Designing a minibinder against a SocA family protein

The target is a SocA family protein from Candidatus Saccharibacteria, and the sequence used here may be just one domain of it. The site runs along its acidic C-terminal helical stretch and extends onto neighboring helices and loops.

Target sequence: MSELHNHTYTPADSLVKLVQALGYLLSLDDNKKMNRVKLIKLLWAADRFHMRRYGRTVSESRYYAMPHGPVCSLALDIAQLNRDFALDDDDISYISEFFTTDGYSTAMSKNPGEDYLSETDKEMMRKAYQVFNSAEDFDLADQISHKYPEWLQYKSYFDGGERSSQPIDEAKFFENPVGDDYFEEDKDVLDAAREVFIEQREIADSISTQS

The starting design is a minibinder of 94 residues: MANQVSRAFRQMQNQVDSNAPTSGGLSDEEDDEIFDERVNQFKRAVKGILKFEMKKTSDPEEQQKIKSQAKKIYQKAKKFFEKQRKLRRFLRRR

Folding the sequences together gives this model.
């Protein structure tokens, strides 16, 4: 009997959620298509809004500082259809049902659904789009996102010519420059959201160490 | 067990978050009751996963390890639920 009869693919929950999040952002555009740098930075903005108000990111995935700002690395791989790192051929086949890419843009050819997205996920992705969609693609990446502590802590590293990614502790999303117009949040909400984040990380750590 | 518990937790969180931003006519008490039901659903899901995992072995020491692991996860989840309830109250007051 062939192994193919017993081989099934079920995408990881984290992959499904990120595909749906990127699909949701793309759905806000009339052409269902965005420059990839803009798409990834809109996700960063949504994640920053969501963390500071609700105590978790929309993406629920790792962040890295790269030369053009903070990046959810799995989301970037998805948007590029990049099979060289975290995504295998089955994952790429799954993603390719919904997205196409060219050298600069990602387009949605089929809606991946929204059942992995909470109402707060969608709220913050809409907010990110409303606030930042009019910005030039590289202004959001190279000027706006560089003002925030999650990336700014690495400014000297990148100014010194280094290009490799640096890890971001998502707890940095709770920090904000004085006088920032974009990500202000009430102190009581911030403090409570930070407590939620800490406890959620404790649960995630406990589950991952039960192997 | 880890994947199933993670999925149950994410489902509970998604349900809680889908209720939090709505400007419904719910009183604080009604909102707390809905939240409590979501917590109870998570507790029942973890108990079901625990029962399933304990049936995979007849070794009493292995069964006790599985039970201890589930208890630790639930105790940490209780702290999370307390913080989530506090956050929801601040968000409702805004």
């Amino acid at each position: 009997m062939s192994e193919l009869h017993n081989h099934t693919y079920t995408p990881a929950d984290s992959l499904v959620k990120l595909v749906q999040a990127l699909g949701y952002l793309l759905s806000l555009d009339d052409n269902k298509k965005m420059n990839r740098v803009k798409l990834i930075k809109l996700l960063w903005a949504a994640d920053r809004f969501h963390m500071r108000r609700y105590g978790r990111t929309v993406s629920e995935s790792r962040y890295y500082a790269m030369p053009h700002g903070p990046v959810c690395s799995l989301a970037l791989d998805i948007a590029q259809l990049n099979r060289d790192f975290a995504l295998d051929d089955d994952d790429i086949s799954y993603i390719s049902e919904f997205f196409t890419t060219d050298g600069y843009s990602t387009a949605m050819s089929k809606n991946p659904g929204e059942d992995y997205l909470s109402e707060t996920d969608k709220e913050m992705m809409r907010k990110a789009y409303q606030v930042f969609n009019s910005a030039e693609d590289f202004d959001l990446a190279d000027q706006i996102s560089h003002k925030y502590p999650e990336w700014l802590q690495y400014k000297s590293y990148f100014d010194g010519g280094e290009r490799s990614s640096q890890p971001i502790d998502e707890a940095k999303f709770f920090e904000n420059p004085v006088g920032d117009d974009y990500f202000e949040e009430d102190k009581d909400v911030l403090d409570a959201a930070r407590e939620v984040f800490i406890e959620q990380r404790e649960i995630a750590d406990s589950i991952s160490t039960q192997s | 067990m880890a994947n199933q518990v993670s999925r149950a937790f994410r489902q509970m969180q998604n349900q809680v978050d889908s209720n939090a931003p709505t400007s419904g006519g719910l009183s604080d008490e009604e909102d707390d009751e809905i939240f409590d039901e979501r917590v109870n659903q998570f507790k029942r899901a973890v108990k079901g996963i625990l029962k399933f995992e304990m049936k995979k072995t007849s070794d009493p020491e292995e069964q006790q390890k599985i039970k201890s692991q589930a208890k630790k996860i639930y105790q940490k989840a209780k702290k999370f639920f307390e913080k989530q309830r506090k956050l929801r109250r601040f968000l409702r007051r805004r």

The binder meets the target mainly through its first and third helices. All structures and effects on binding described here are computed, and none has been measured. Each mutant is made from the best design so far, called the template, and compared with it. Replacements are always in the binder.

The first mutant carries A2L, K79Y and L87V. In the template, A2 grazes target I207, K79 rests on target E199, and L87 sits among target Y54, A192, A193 and V196. The modelled interaction gets much weaker. L2 gains contact with target I207 and S211, but Y79 only brushes its partner and V87 retains just target A192. Valine is probably too short for this largely nonpolar patch, though its effect is not isolated.

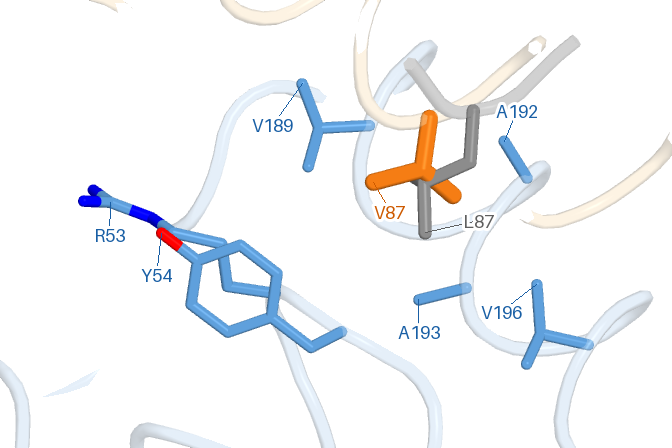
L87V near target Y54, A192, A193 and V196, with the old side chain in gray, the new one in orange and target residues in blue. Only one of the repeated predictions is pictured each time, with dashes for its possible hydrogen bonds; only those that persist from model to model count as bonds in the text.

The next mutant combines S18R, P21E, Q69N and K76R. S18 hydrogen-bonds to the backbone of target E119, P21 has no steady partner, Q69 bonds to target Q210, and K76 forms a salt bridge with target E202. By the model, this mutant is far less likely to bind. Those bonds disappear, R76 bonds to target S206 instead, and binder R7 and N14 lose their links to target D13 and S118, respectively. E21 lies near target E119 and E123, which may repel it.

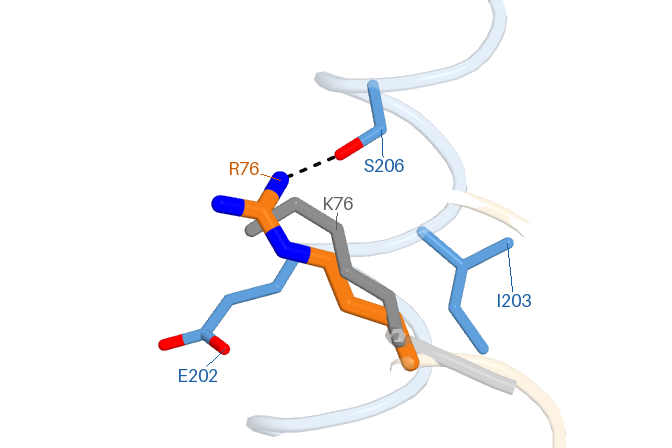
K76R beside target E202, I203 and S206.

D17W, P21R and R94N change the same loop proline along with two charged residues: D17 pairs with target R56, and R94 with target D186 and D188. The set is predicted to be damaging. W17 leans on target Y54 and R21 pairs with target E123, but these gains apparently do not repay the lost salt bridges. Binder N14 and S18 also lose hydrogen bonds to the backbone of target S118 and E119.

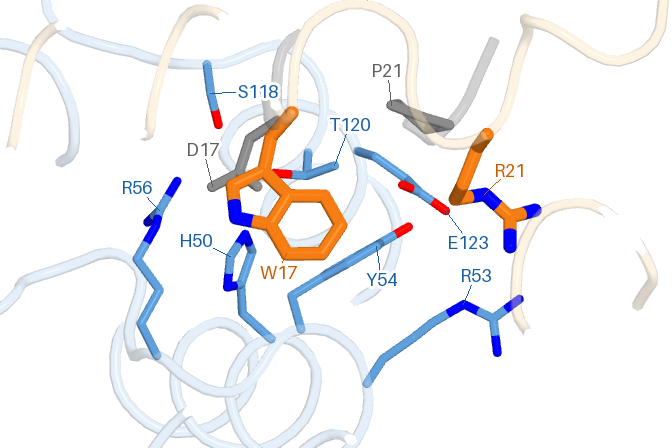
D17W and P21R with target Y54, R56, T120 and E123.

S6K, F9N, D17G and R94K come together. S6 skims target I207, F9 lies against target Q200 and I203, and D17 and R94 make the salt bridges just described. Binding becomes much less likely in the model, which cannot place the binder reliably. Exchanging the ring of F9 for a small polar group is a plausible cause, but there are no dependable contacts to check.

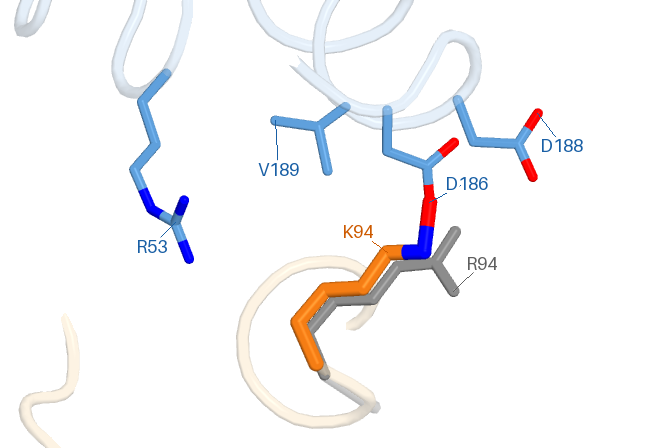
R94K near target D186, D188 and V189.

Another mutant has F9M, I73V, K83I and R94M. Besides altering the F9 ring and the R94 charge, it changes I73, at the fringe of target S206, I207 and Q210, and K83, which pairs with target E195. The prediction is heavily damaging. M9 hardly reaches target I203, while I83 and M94 stay in contact but cannot form salt bridges. Binder L87 also slips from target A193 and V196, suggesting looser packing on both helices.

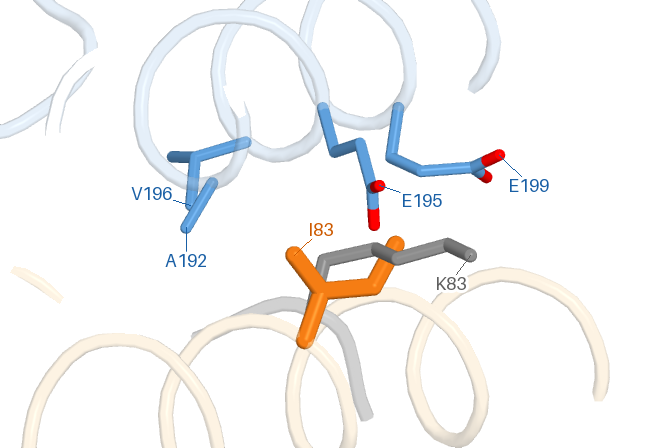
K83I beside target E195, V196 and E199.

D17E, Q69L and K76I replace the partners of target R56, Q210 and E202, respectively. The modelled interaction weakens. E17 keeps the salt bridge but leaves target T120, L69 touches target Q210 without a hydrogen bond, and I76 settles against target E202 and I203. Binder N14 and S18 lose their bonds to target S118 and E119, so the longer glutamate may be nudging the first helix out of position.

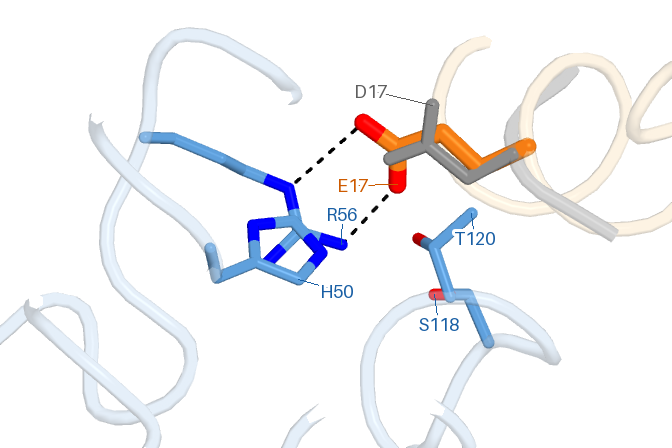
D17E with target H50, R56, S118 and T120.

R7K, S18Q and L91F alter separate parts of the interface. R7 pairs with target D13, S18 bonds to target E119, and L91 nestles among target R53, Y54 and V189. This mutant is much less likely to bind, by the model, and no trustworthy arrangement of the complex emerges. A rigid ring may fit poorly where L91 sits, although either of the other replacements could be responsible.

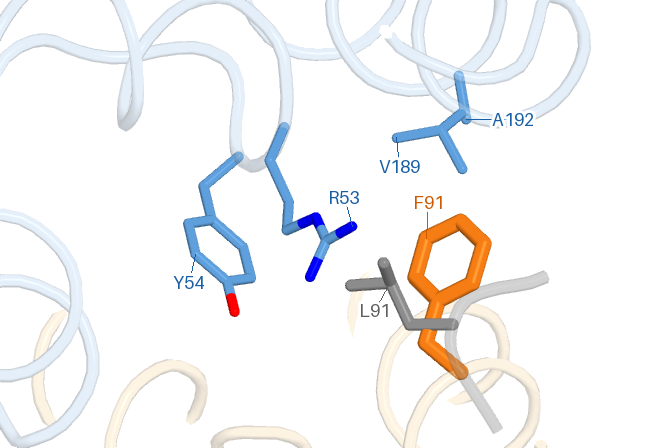
L91F among target R53, Y54, V189 and A192.

F9L, N14G and L87A each shrink a side chain. F9 covers target I203, N14 bonds to the backbone of target D115 and S118, and L87 occupies the patch around target A193. Together they are predicted to be severely damaging. The binder's position becomes uncertain, perhaps because nonpolar surface and side-chain hydrogen bonds are removed at once.

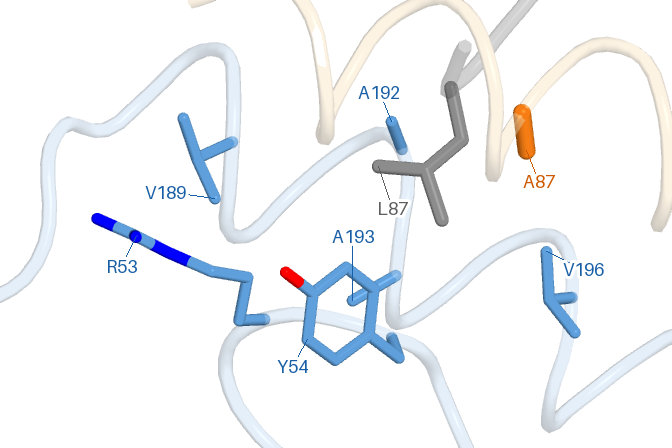
L87A near target Y54, A192, A193 and V196.

K76L, F80D and R94K affect the third helix and the tail. K76 pairs with target E202, F80 spans target V196, E199, Q200 and I203, and R94 pairs with target D186 and D188. The modelled interaction gets stronger, and this mutant becomes the template. L76 lies against target E202 and I203, D80 adds a hydrogen bond to target Q200, and K94 keeps the bridge to target D186. Binder K83 switches its salt bridge from target E195 to E199. The leucine packing and the new hydrogen bond may both help, but neither is tested alone.

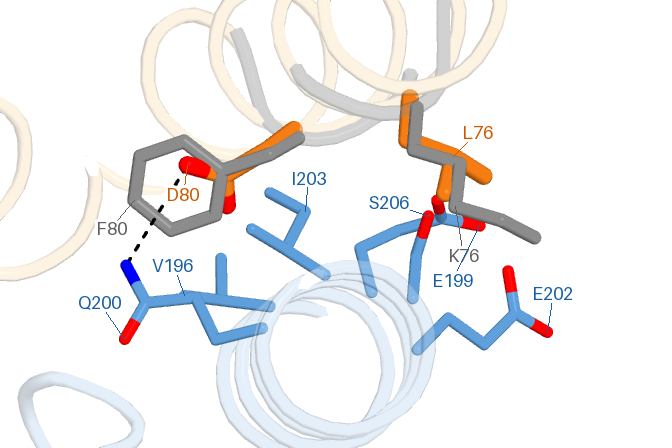
F80D and K76L with target E199, Q200, E202 and I203.

On the new template, F9L, L87M and L91E change the ring over target I203 and the leucines that share target Y54 and V189. The modelled interaction is far weaker, with no well-defined complex. A likely contributor is the cost of putting a charged glutamate where a leucine was sheltered.

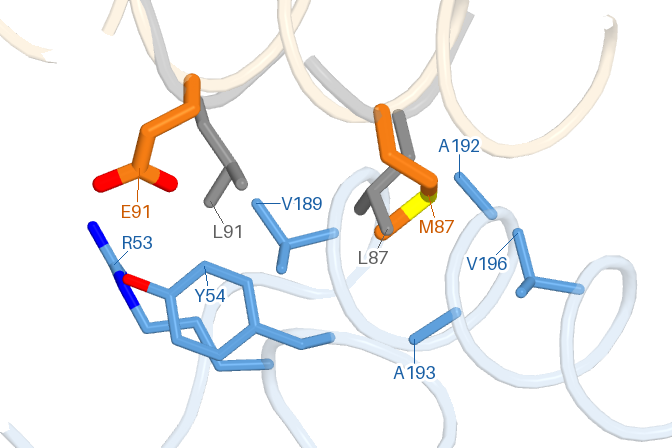
L87M and L91E, with the mutant overlaid on the template's pose, near target R53, Y54, V189 and V196.

L76A, D80N, K83E and K86Q run along the third helix. L76 touches target I203, D80 bonds to target Q200, K83 pairs with target E199, and K86 lightly meets target E195. The model finds this mutant far less likely to bind and gives it no reliable placement. E83 would face the target's glutamates, so repulsion is a reasonable guess, along with reduced packing from A76.

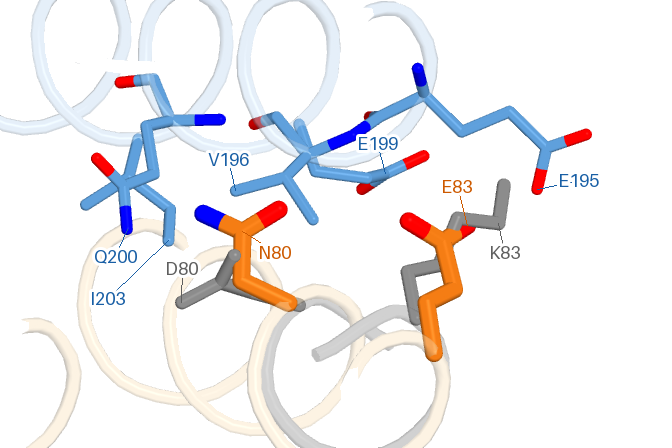
D80N and K83E, with the mutant overlaid on the template's pose, beside target E195, E199 and Q200.

M1Q, A2K, D80I and K94E are made together. M1 and A2 only graze the target's C-terminal end, while D80 bonds to target Q200 and K94 pairs with target D186. The combination is predicted to be very damaging. Its contacts cannot be read with confidence, but reversing the charge next to the target's aspartates probably turns attraction into repulsion.

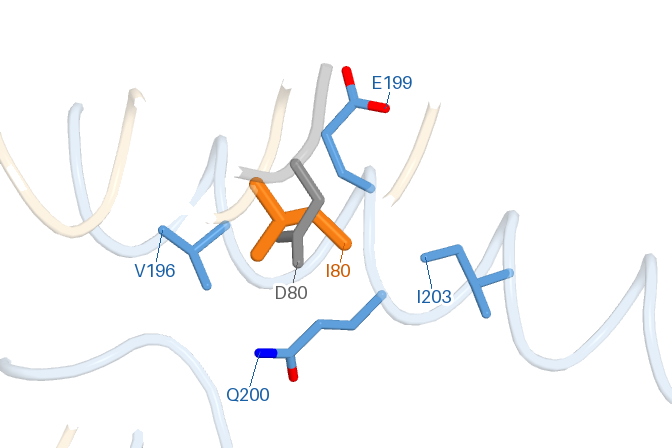
D80I with target V196, E199, Q200 and I203.

F9N, N14D and Q84L replace residues that meet target I203, the target backbone at D115 and S118, and target V196, respectively. The modelled interaction weakens sharply, leaving the binder without a settled position. Beyond the missing ring, aspartate lacks the side-chain hydrogen-bond donor of asparagine and may be unwelcome near an acidic loop.

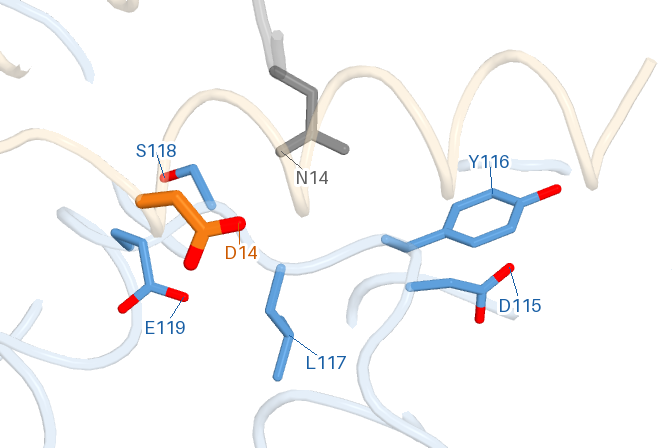
N14D, with the mutant overlaid on the template's pose, beside target D115, S118 and E119.

In the mutant with R7L, K83E, F90V and K94D, the old basic residues pair with target D13, E199 and D186, and F90 rests on target D188 and A192. By the model, binding is much less likely. No dependable complex results, plausibly because these salt bridges are removed and new negative charges face an acidic surface.

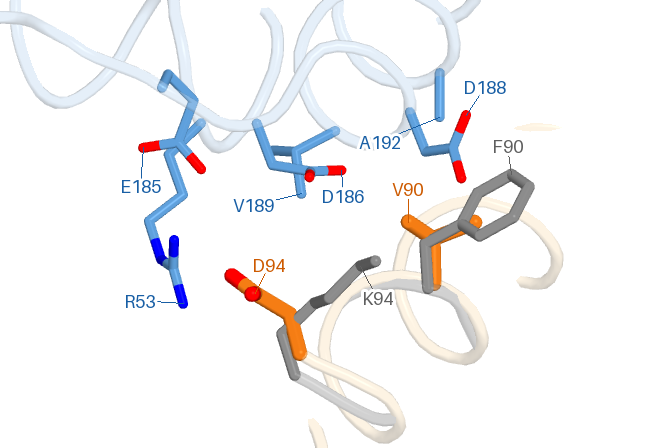
K94D and F90V near target D186, D188, V189 and A192.

D17G, S18N and D80Y change the partners of target R56, E119 and Q200. They are predicted to be tolerated, with about no net change, and the template stays as it is. G17 makes a backbone-to-backbone hydrogen bond with target T120, N18 preserves the serine's bond, and Y80 extends to target V196. Binder N14 loses its bond to target D115 but keeps the one to S118. Gains and losses may simply cancel.

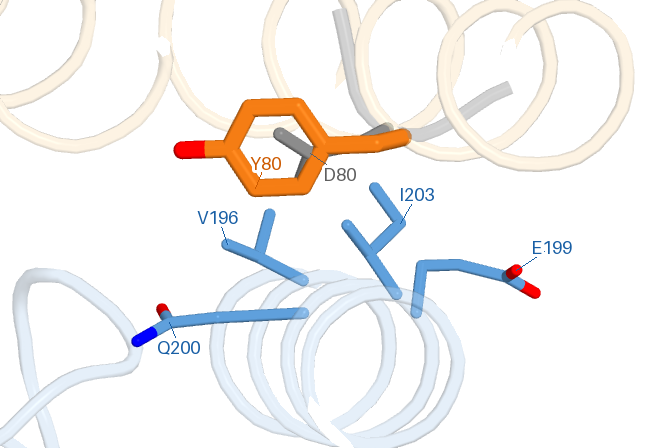
D80Y with target V196, E199, Q200 and I203.

D80Y also appears with A2E, K83A and F90I. In the template, D80 bonds to target Q200, A2 skims target I207 and S211, K83 pairs with target E199, and F90 touches target D188 and A192. This mutant is more likely to bind, by the model, and takes over as the template. E2 rests against target I207 and S208, Y80 covers target V196, E199, Q200 and I203, A83 meets target E195 and V196, and I90 meets target D188 and V189. The added packing may outweigh the lost K83 salt bridge and the hydrogen bonds that binder D80 and Q13 made to target Q200, though no single replacement can take the credit.

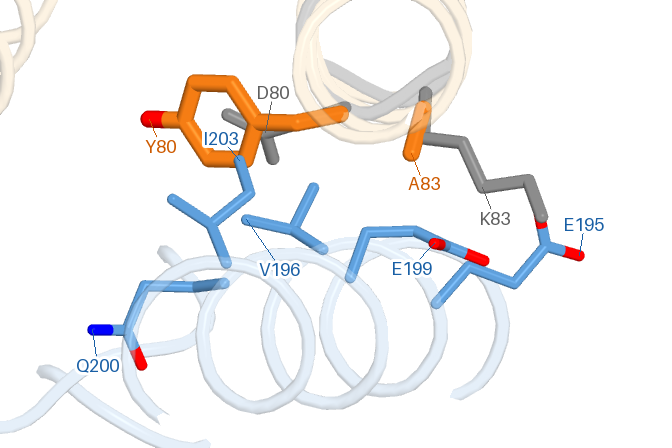
D80Y and K83A with target E195, V196, E199, Q200 and I203.

Q13L, S27T and Q84T are made on this template. Q13 sits loosely by target R56, E60 and Q200, S27 has no lasting partner, and Q84 touches target V196. The modelled interaction gets weaker. T84 keeps its contact, and neither L13 nor T27 engages the target steadily. Binder R7 loses its salt bridge and N14 its bonds to the target backbone, which suggests a shift of the first helix, though the local contacts do not show why.

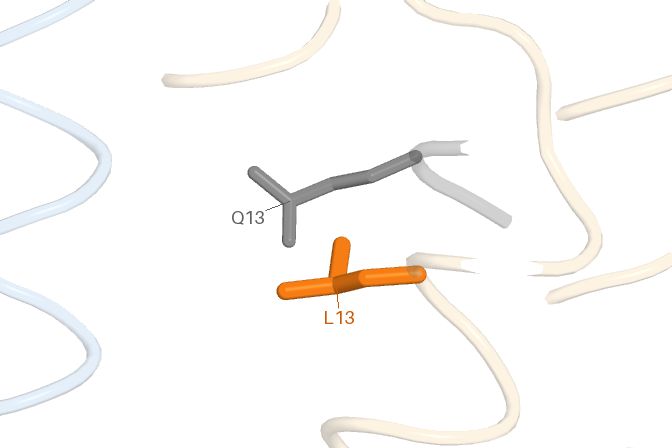
Q13L, with the template overlaid on the mutant's pose and no target residue near enough to draw.

The best design overall is therefore the template produced by A2E, D80Y, K83A and F90I. It differs from the starting design by A2E, K76L, F80Y, K83A, F90I and R94K, is predicted to be more likely to bind, and has a confidently modelled interface.

Final sequence: MENQVSRAFRQMQNQVDSNAPTSGGLSDEEDDEIFDERVNQFKRAVKGILKFEMKKTSDPEEQQKIKSQAKKIYQLAKKYFEAQRKLRRILRRK

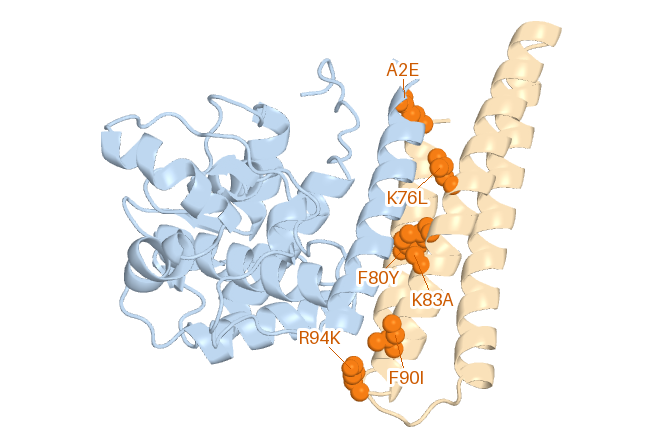
The whole final complex, with the target in pale blue, the binder in pale orange and side chains that differ from the start as orange spheres.

The predictions favor a binder that lays nonpolar side chains along the target's C-terminal helical stretch: F9 and L76 at target I203, L87 among target Y54, A192, A193 and V196, and L91 by target R53, Y54 and V189. Every mutant that replaces F9, L87 or L91 fares much worse, although replacements always come in groups and individual roles remain inferred. Binder position 80 accepts either an aromatic ring reaching target V196 or an aspartate bonding to target Q200, and alanine at 83 and isoleucine at 90 are compatible with the tyrosine.

Around this core, the predictions favor a positive side chain at binder position 94 facing target D186 and D188, R7 facing target D13, and the small polar N14 and S18 bonding to the backbone of target S118 and E119. They disfavor acids at binder positions 83, 91 and 94, smaller side chains at 9 and 87, and replacements that pull binder N14 away from target S118.